# Swapping residues in an antibody against an AsnC/Lrp domain protein

Our target is the transcription regulator AsnC/Lrp ligand binding domain-containing protein.

Target sequence: MTKNAGKIYLLINTEIGKERYVRDELRKLEHVNSADMITGRYDIIATLEGESVGEIFATVINSIRAIKGIVRTETNVVFN

Starting antibody Fv, numbered sequentially along each chain: VH: EVQLQQSGPELVKPGASVKVSCKASGYNYTGYEIYWVKQNHGESLEWIAYIIFAKGETFYNQKFQGKATVTLDKSSSTAFMHLNSLTSEDSAVYYCARRDLTKLFWGQGTLVTVSA VL: QAVVTQESALTTSPGETVTLTCRSSTGDIAAEYQVNWVQEKPDHLFSGLIGVFGERMPGVPARFSGSLTGDKAVLTITGAQTEDEAIYFCALFNSDYAVFGGGTKLTVL

The two are predicted to dock like this:
């Protein structure tokens, strides 16, 4: 258990027609607590949690990159 | 390449239980699902359940609720399906299948024979 | 749950192009499902054939291709070979369940 638990909002654009596929694949990944299709500038918002931001990225970044159809991601680290 | 190795054939009496294993090996992607499938009469395929490897979350065909229980041992990359209260109607070949992103890989099948 | 319909049997000859189809009773297969094609050879030897976006699984010959349009999934074998004699299933997945077509038995004479 760490005192500095990490939380990230990941904003994602997908290729047209792959929004549901990308959302569903994100939901299967370690550290991904939620993934939802949204309106507006981005297609998907995901929440990621782990012992630290560094651990989250070290664990999951390659898995996210393996998902076909992701065009752009934007990472927003949560702080309190 | 992903490989799925299932446990060997089972010959059992009515009322017994069996536990079929499915060991996954190959590359290290962990965002996959394991599906369990019954082959009826040697022809038709019927989905039983699936489990999400990373999260252990399970989903059942309503028809098999109470009959089948799926579990996962993440450390050995092995999924299990437990079938209880077996009858002759449960005699079939049972498969595990792994769904990786866009790809579907199959185990070799496990023959379960329920004989009085 | 959807009923998934495939041709029960098709006969072709070596070198000919054959098309197998897969439809869902709930209508728009492309909108509701991720679709894979699966080959069953004797005895009970299942292997993945075509992936969700129409790509071939490793080791699958180039004569196999898949497409998915609104109301159907299609498997095409361009220049069928005698070893292509098998049963072909479409497998449909969403987040709630999986469902299989009844399978098409392809005979190559």
């Amino acid at each position: 258990m760490t005192k500095n638990a990490g939380k990230i909002y990941l904003l994602i654009n997908t290729e047209i027609g792959k929004e549901r596929y990308v959302r569903d694949e994100l939901r299967k990944l370690e550290h991904v607590n939620s993934a939802d299709m949204i309106t507006g500038r981005y297609d998907i918002i995901a929440t990621l949690e782990g012992e630290s931001v560094g651990e989250i990225f070290a664990t999951v970044i390659n898995s996210i990159r393996a998902i076909k159809g992701i065009v752009r991601t934007e990472t927003n680290v949560v702080f309190n | 390449e992903v490989q799925l190795q299932q446990s060997g054939p089972e010959l059992v009496k009515p009322g017994a239980s069996v536990k079929v294993s499915c060991k996954a090996s190959g590359y290290n992607y962990t965002g996959y699902e394991i599906y369990w499938v019954k082959q009826n009469h040697g022809e038709s395929l019927e989905w039983i359940a699936y489990i999400i490897f990373a999260k252990g979350e399970t989903f059942y065909n309503q028809k098999f609720q109470g009959k089948a229980t799926v579990t996962l041992d993440k450390s050995s990359s092995t999924a299990f399906m437990h079938l209880n209260s077996l009858t002759s109607e449960d005699s079939a070949v049972y498969y595990c299948a792994r769904r990786d992103l866009t790809k579907l890989f199959w185990g070799q099948g496990t023959l379960v024979t329920v004989s009085a | 749950q959807a009923v998934v319909t495939q041709e029960s049997a098709l006969t072709t000859s070596p070198g000919e192009t054959v098309t197998l189809t897969c439809r869902s009773s709930t209508g728009d297969i492309a909108a509701e499902y991720q679709v894979n094609w699966v080959q069953e050879k004797p005895d009970h030897l299942f292997s993945g054939l075509i992936g969700v976006f129409g790509e071939r699984m490793p080791g699958v010959p180039a004569r196999f291709s898949g497409s998915l349009t609104g109301d159907k999934a299609v498997l095409t074998i361009t220049g069928a070979q005698t070893e292509d004699e098998a049963i072909y299933f479409c497998a449909l997945f969403n987040s709630d369940y999986a469902v299989f077509g009844g399978g098409t038995k392809l005979t190559v004479l």

Every structure and binding outcome we discuss is a computer prediction, with nothing measured at the bench.

## Heavy Ile52Tyr and heavy Leu101Phe

Consider heavy Ile52Tyr with heavy Leu101Phe. The isoleucine, in CDR-H2, rests against target Lys28, and the leucine, in CDR-H3, against target Glu25, Ala66 and Ile67. Relative to the starting design, predicted affinity is greatly lowered.

The model cannot place this variant reliably. Aromatic rings may be too bulky here, though we cannot tell which swap matters. We keep neither.

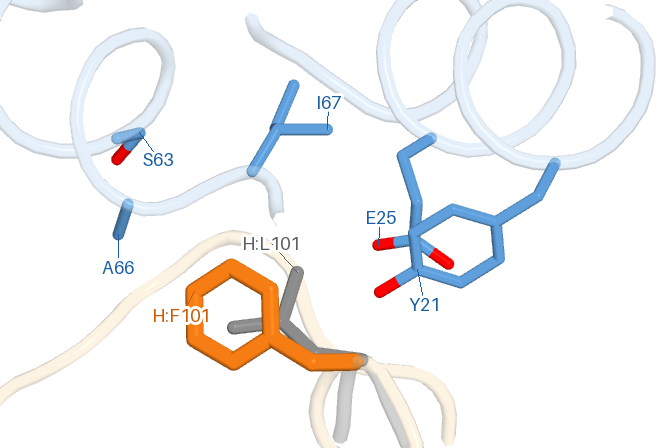
Heavy Leu101Phe, with the old side chain in gray, the new in orange, and target Tyr21, Glu25, Ser63, Ala66 and Ile67 in blue. The close-ups each come from a single predicted structure, whose polar contacts are dashed; the discussion ignores those that don't recur across predictions.

## Heavy Thr102Glu and light Ala31Gly

Heavy Thr102, in CDR-H3, lies against target Tyr21, while light Ala31, in CDR-L1, just grazes target Arg20. Under heavy Thr102Glu and light Ala31Gly, predicted affinity moves upward.

The new glutamate makes a salt bridge with target Lys68, as does light Glu55, and the glycine's backbone hydrogen-bonds to target Arg20. Heavy Tyr29 loses touch with target Ala66. Charge pairing, a closer backbone approach or both could explain the gain. We carry both swaps forward.

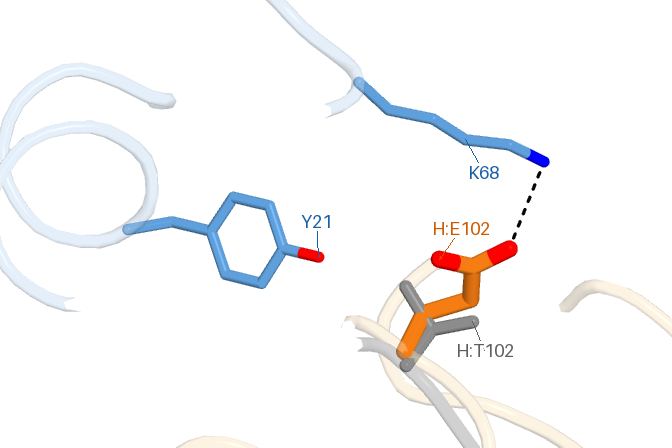
Heavy Thr102Glu beside target Tyr21 and Lys68.

## Heavy Lys55Phe

Now look at heavy Lys55 in CDR-H2, which hydrogen-bonds to the backbone of target Arg27 and Val32. According to the structural model, heavy Lys55Phe sharply decreases binding compared with the best design so far.

The antibody docks differently, with the phenylalanine against target Ala58. A phenyl ring cannot donate hydrogen bonds as lysine does, so the swap probably removes an anchor. The lysine stays.

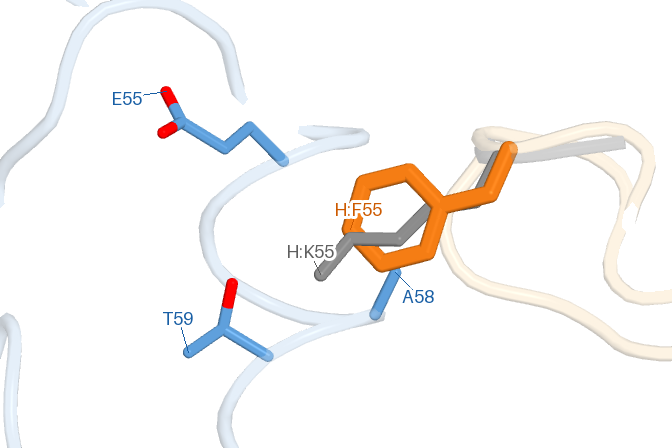
Heavy Lys55Phe near target Glu55, Ala58 and Thr59, with the old binder laid onto the new pose.

## Heavy Lys55Leu and heavy Arg99Met

Consider heavy Lys55Leu with heavy Arg99Met. These replace that backbone-binding lysine and a CDR-H3 arginine whose positive charge sits close to target Lys28. Relative to the best design so far, predicted affinity is much lower.

Again the antibody sits differently: the leucine meets target Val71, and the methionine finds no lasting partner. Any relief from charge repulsion seems insufficient to offset the lost hydrogen bonds. We drop both swaps.

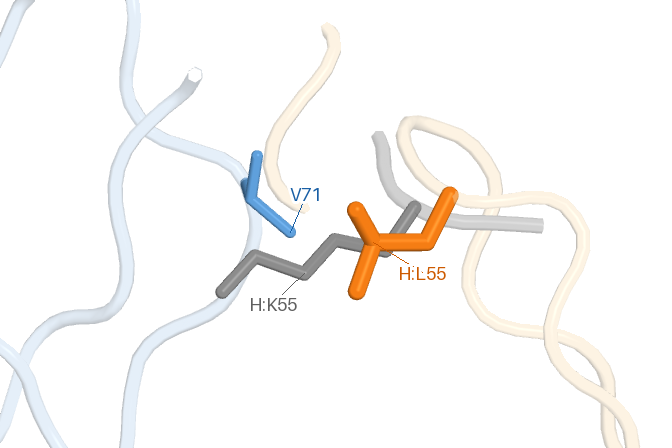
Heavy Lys55Leu near target Val71, with the old binder laid onto the new pose.

## Heavy Arg99Asp and light Phe53Ile

Here heavy Arg99Asp reverses the charge near target Lys28, and light Phe53Ile replaces a CDR-L2 ring nestled against target Lys18, Tyr21 and Lys68. Under these swaps, computed affinity moves steeply downward.

No dependable complex emerges. An acid near a lysine sounds attractive, but the arginine may have another role, or losing the ring may dominate. We set the pair aside.

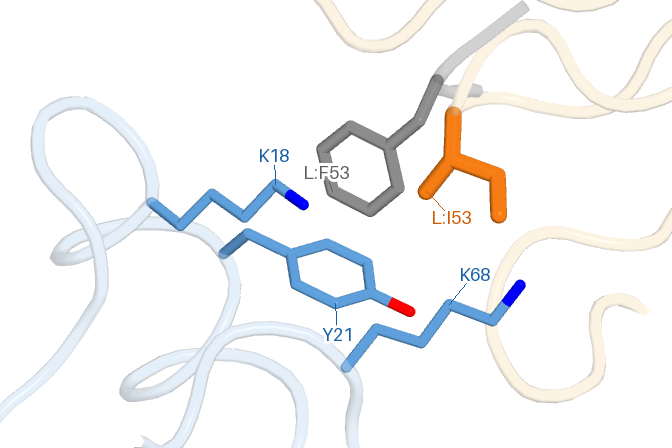
Light Phe53Ile laid onto the earlier pose, by target Lys18, Tyr21 and Lys68.

## Heavy Lys55Phe and light Gly31Asn

This variant combines heavy Lys55Phe with light Gly31Asn. The lysine holds the backbone of target Arg27 and Val32, and the glycine's backbone bonds to target Arg20. According to the structural model, the pair greatly decreases binding.

The placement is uncertain. Since the phenylalanine causes a large predicted loss alone, we learn little about the asparagine, and we keep neither.

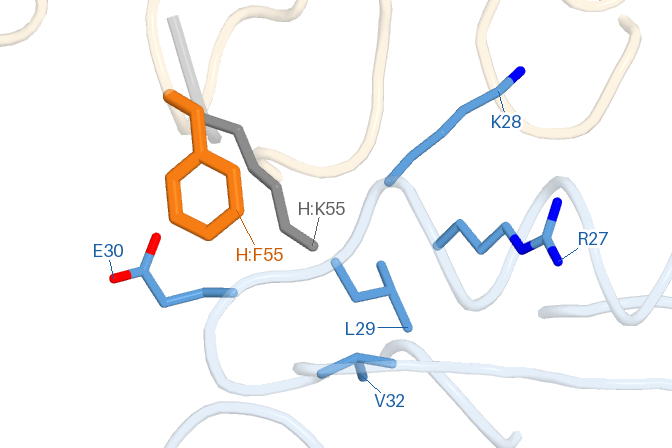
Heavy Lys55Phe laid onto the earlier pose, by target Arg27, Lys28, Leu29, Glu30 and Val32.

## Heavy Ala54Gly and light Ile29Val

Consider two small trims, heavy Ala54Gly and light Ile29Val. The alanine, in CDR-H2, leans on target Glu30, while the isoleucine, in CDR-L1, has no consistent target contact. Relative to the best design so far, predicted affinity is lowered.

The glycine hardly reaches target Glu30, the valine stays off the interface, and heavy Lys55 picks up target Leu29. Losing the alanine's methyl group is a plausible cause, although the valine could act indirectly. Neither swap is retained.

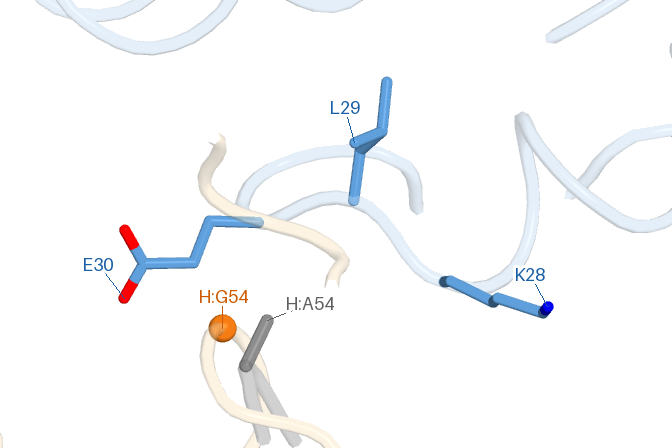
Heavy Ala54Gly beside target Lys28, Leu29 and Glu30.

## Heavy Lys55Ile and light Phe53Glu

We return to the lysine that grips the target's backbone and the ring that lies among target Lys18, Tyr21 and Lys68. Under heavy Lys55Ile and light Phe53Glu, modelled affinity moves far downward.

The model settles on no clear arrangement. Glutamate might complement the target's lysines, but giving up hydrogen bonding and aromatic packing together probably costs more. Both original residues stay.

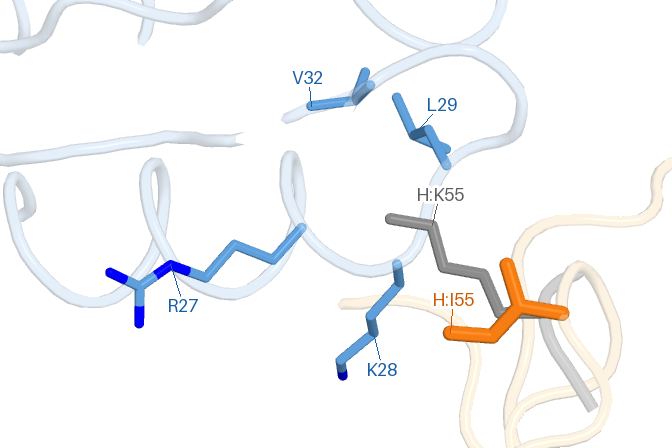
Heavy Lys55Ile laid onto the earlier pose, by target Arg27, Lys28, Leu29 and Val32.

## Heavy Gly31Asp and heavy Ala54Pro

Heavy Gly31, in CDR-H1, brushes target Glu25, Lys28 and Leu29, and heavy Ala54 rests on target Glu30. According to the structural model, heavy Gly31Asp with heavy Ala54Pro strongly decreases binding.

We have no trustworthy contacts to read. Removing a glycine and introducing a proline both restrict the backbone, so either loop could be distorted. We discard the pair.

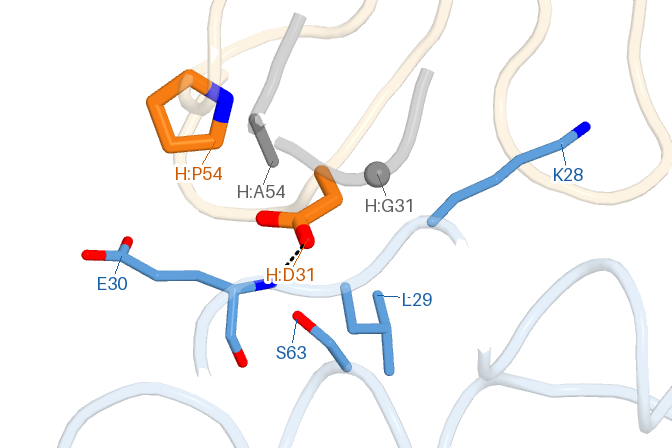
Heavy Gly31Asp and heavy Ala54Pro with target Lys28, Leu29, Glu30 and Ser63.

## Heavy Gly31His and light Phe53Leu

Consider heavy Gly31His, at that same lightly touching glycine, with light Phe53Leu, at the ring against target Lys18, Tyr21 and Lys68. Relative to the best design so far, expected affinity is greatly lowered.

Yet the leucine keeps the ring's partners, and the histidine meets target Leu29 and hydrogen-bonds to target Ser63. Heavy Arg99 gains a salt bridge to target Glu25, and light Val52 reaches target Tyr21, while heavy Ala54 leaves target Glu30. These contacts do not explain so large a drop. We adopt neither swap.

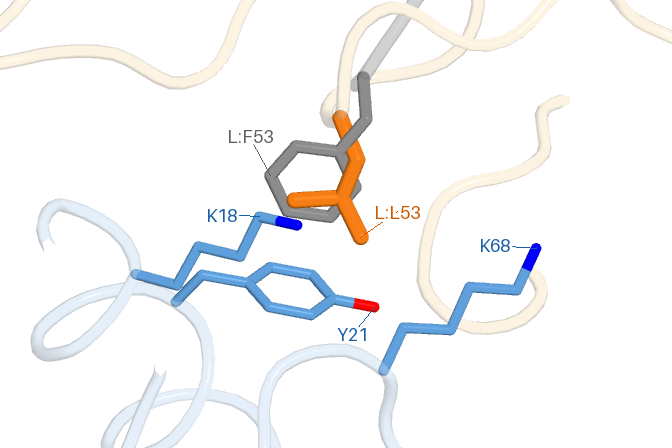
Light Phe53Leu among target Lys18, Tyr21 and Lys68.

## Heavy Leu101Asn

Heavy Leu101 fits against target Glu25, Ala66 and Ile67, and asparagine is a polar residue of similar size. Under heavy Leu101Asn, predicted affinity moves downward.

The asparagine only skims target Tyr21, Glu25 and Ile67, although heavy Ala54 gains contact with target Leu29. This largely nonpolar patch probably gives an amide little in return for shedding its water. We keep the leucine.

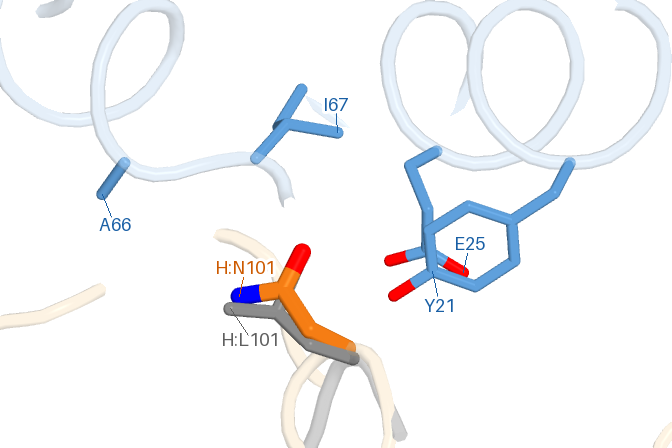
Heavy Leu101Asn with target Tyr21, Glu25, Ala66 and Ile67.

## Heavy Gly31Phe

Heavy Gly31Phe puts a ring where the glycine lightly touches target Glu25, Lys28 and Leu29. According to the structural model, this swap decreases binding by a wide margin.

The complex is poorly defined, but this time a single swap is responsible. The position may lack room, or the loop may need a backbone shape that glycine adopts easily. The glycine stays.

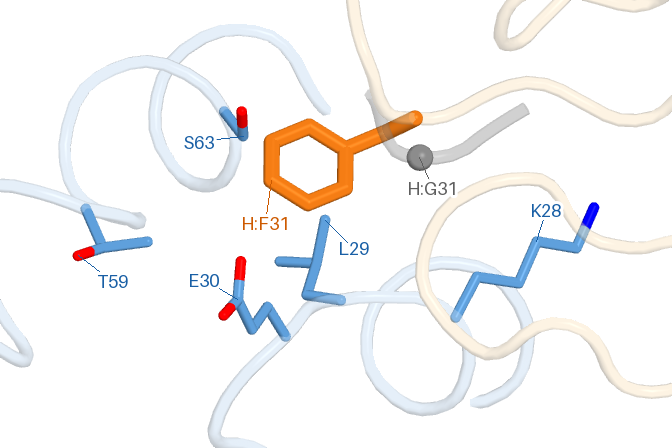
Heavy Gly31Phe with target Lys28, Leu29, Glu30, Thr59 and Ser63.

## Heavy Ala54His

Consider heavy Ala54His, which enlarges the side chain resting on target Glu30. Relative to the best design so far, computed affinity is lowered.

The histidine keeps that contact, heavy Tyr29 reaches target Leu29, and heavy Thr30 gains hydrogen bonding to target Ser63. The contacts leave the loss unexplained, and we stay with alanine.

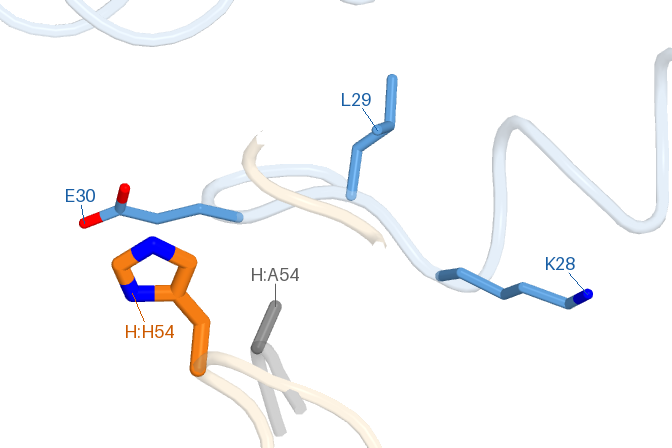
Heavy Ala54His beside target Lys28, Leu29 and Glu30.

## Heavy Gly31Gln and heavy Glu102Trp

Recall that heavy Gly31 grazes target Glu25, Lys28 and Leu29, and that heavy Glu102 forms a salt bridge with target Lys68. Under heavy Gly31Gln and heavy Glu102Trp, predicted affinity moves sharply downward.

The model finds no convincing fit. Tryptophan cannot make that salt bridge, but every variant replacing this glycine has fared similarly, so the glutamine might be enough. We drop both.

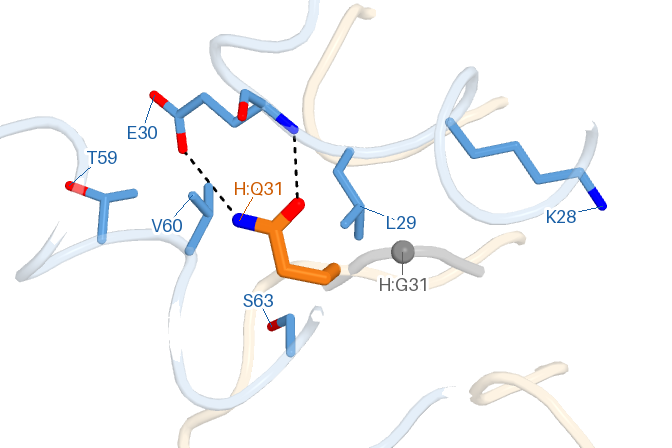
Heavy Gly31Gln with target Lys28, Leu29, Glu30, Thr59, Val60 and Ser63.

## Heavy Tyr29Trp and light Phe53Leu

Heavy Tyr29, in CDR-H1, lies against target Ser63, and light Phe53 against target Lys18, Tyr21 and Lys68. According to the structural model, heavy Tyr29Trp with light Phe53Leu greatly decreases binding.

The docking is too uncertain to interpret. Both variants containing this leucine fare poorly, which suggests the phenylalanine ring matters, but neither isolates it. The best design so far stands.

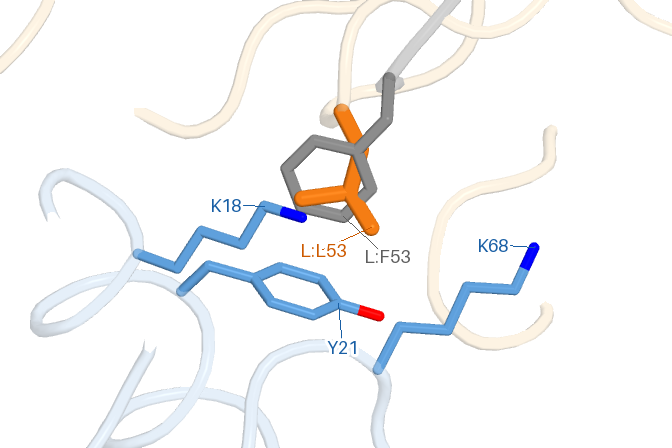
Light Phe53Leu beside target Lys18, Tyr21 and Lys68.

## Heavy Tyr29Gln

Consider heavy Tyr29Gln, which trades the ring on target Ser63 for a flexible amide. Relative to the best design so far, predicted affinity is lowered.

The glutamine makes no persistent contact with the target. The broad, rigid tyrosine probably supplies packing that it cannot, so we keep the tyrosine.

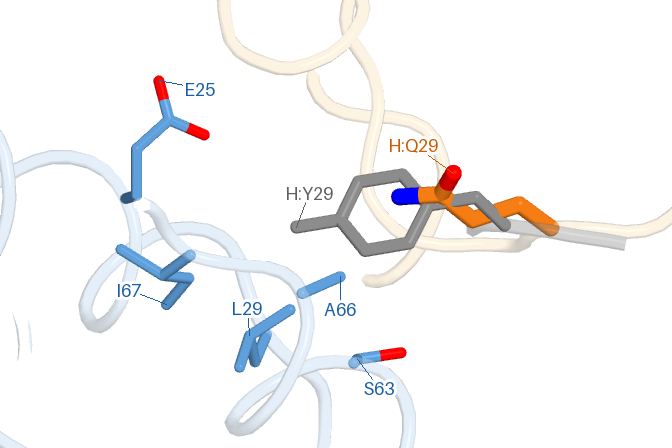
Heavy Tyr29Gln with target Glu25, Leu29, Ser63, Ala66 and Ile67.

## Heavy Glu33Thr

Heavy Glu33, in CDR-H1, lies against target Lys28 and forms a salt bridge with it. Under heavy Glu33Thr, predicted affinity moves upward.

The threonine scarcely touches that lysine and the salt bridge is gone, so the contacts do not account for the gain. Perhaps burying the glutamate costs more than its charge pairing repays. We carry the threonine forward.

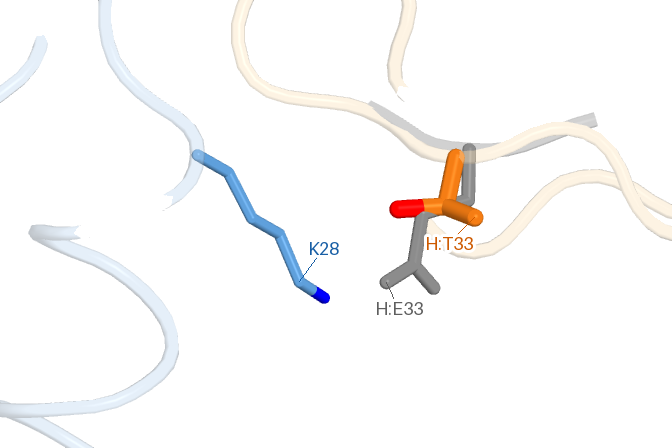
Heavy Glu33Thr beside target Lys28.

## Light Gly31Glu and light Gln34Asp

In CDR-L1, light Gly31 bonds through its backbone to target Arg20, and light Gln34 rests on target Tyr21. According to the structural model, light Gly31Glu with light Gln34Asp increases binding over the best design so far.

The glutamate keeps the backbone bond, and the aspartate forms a salt bridge with target Arg20, despite sitting near the negative target Glu25. The backbone of light Tyr33 also bonds to target Arg20, heavy Arg99 pairs with target Glu25, and heavy Thr33 settles against target Lys28. Light Phe53 loses contact with target Lys68. Better engagement of the target's arginine is a likely reason, though we cannot credit either swap alone. We keep both.

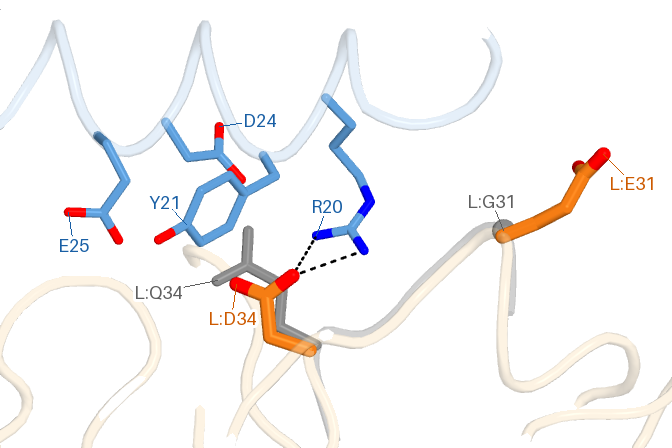
Light Gln34Asp and light Gly31Glu with target Arg20, Tyr21, Asp24 and Glu25.

## The resulting design and what the target wants

That variant is our best overall, and it is predicted to bind far better than the start, with a confidently modelled interface. Relative to the starting sequence, it carries heavy Glu33Thr, heavy Thr102Glu, light Ala31Glu and light Gln34Asp.

Final design: VH: EVQLQQSGPELVKPGASVKVSCKASGYNYTGYTIYWVKQNHGESLEWIAYIIFAKGETFYNQKFQGKATVTLDKSSSTAFMHLNSLTSEDSAVYYCARRDLEKLFWGQGTLVTVSA VL: QAVVTQESALTTSPGETVTLTCRSSTGDIAEEYDVNWVQEKPDHLFSGLIGVFGERMPGVPARFSGSLTGDKAVLTITGAQTEDEAIYFCALFNSDYAVFGGGTKLTVL

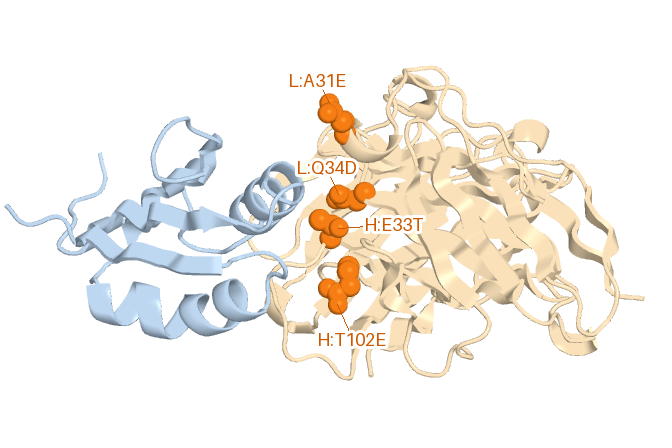
The whole final complex, with the target in pale blue, the binder in pale orange and side chains that differ from the start as orange spheres.

So what does this target want? On the heavy chain, the predictions favor Lys55 for hydrogen bonding to the backbone of target Arg27 and Val32. They favor an aliphatic heavy Leu101 against target Ala66 and Ile67, an aromatic heavy Tyr29 against target Ser63, and the small heavy Gly31 and Ala54. Beside target Lys28, neutral threonine at heavy 33 is preferred to glutamate. Heavy Ile52 and the ring of light Phe53 also look worth keeping, though that evidence comes only from paired swaps.

Around target Arg20 and Lys68, the predictions favor acidic residues and available backbone groups, again judging from pairs. In the final model, light Asp34 and the CDR-L1 backbone hold target Arg20. Light Glu55 makes the salt bridge to target Lys68, while heavy Glu102 lies against that lysine and bonds through its backbone to target Tyr21. The basic heavy Arg99 and framework heavy Lys74 pair with target Glu25 and Glu30, respectively.

The predictions argue against hydrophobic residues at heavy 55, added bulk at heavy 31 or 54, and amides in place of heavy Tyr29 or Leu101. They also caution us against assuming that an extra contact or salt bridge must help.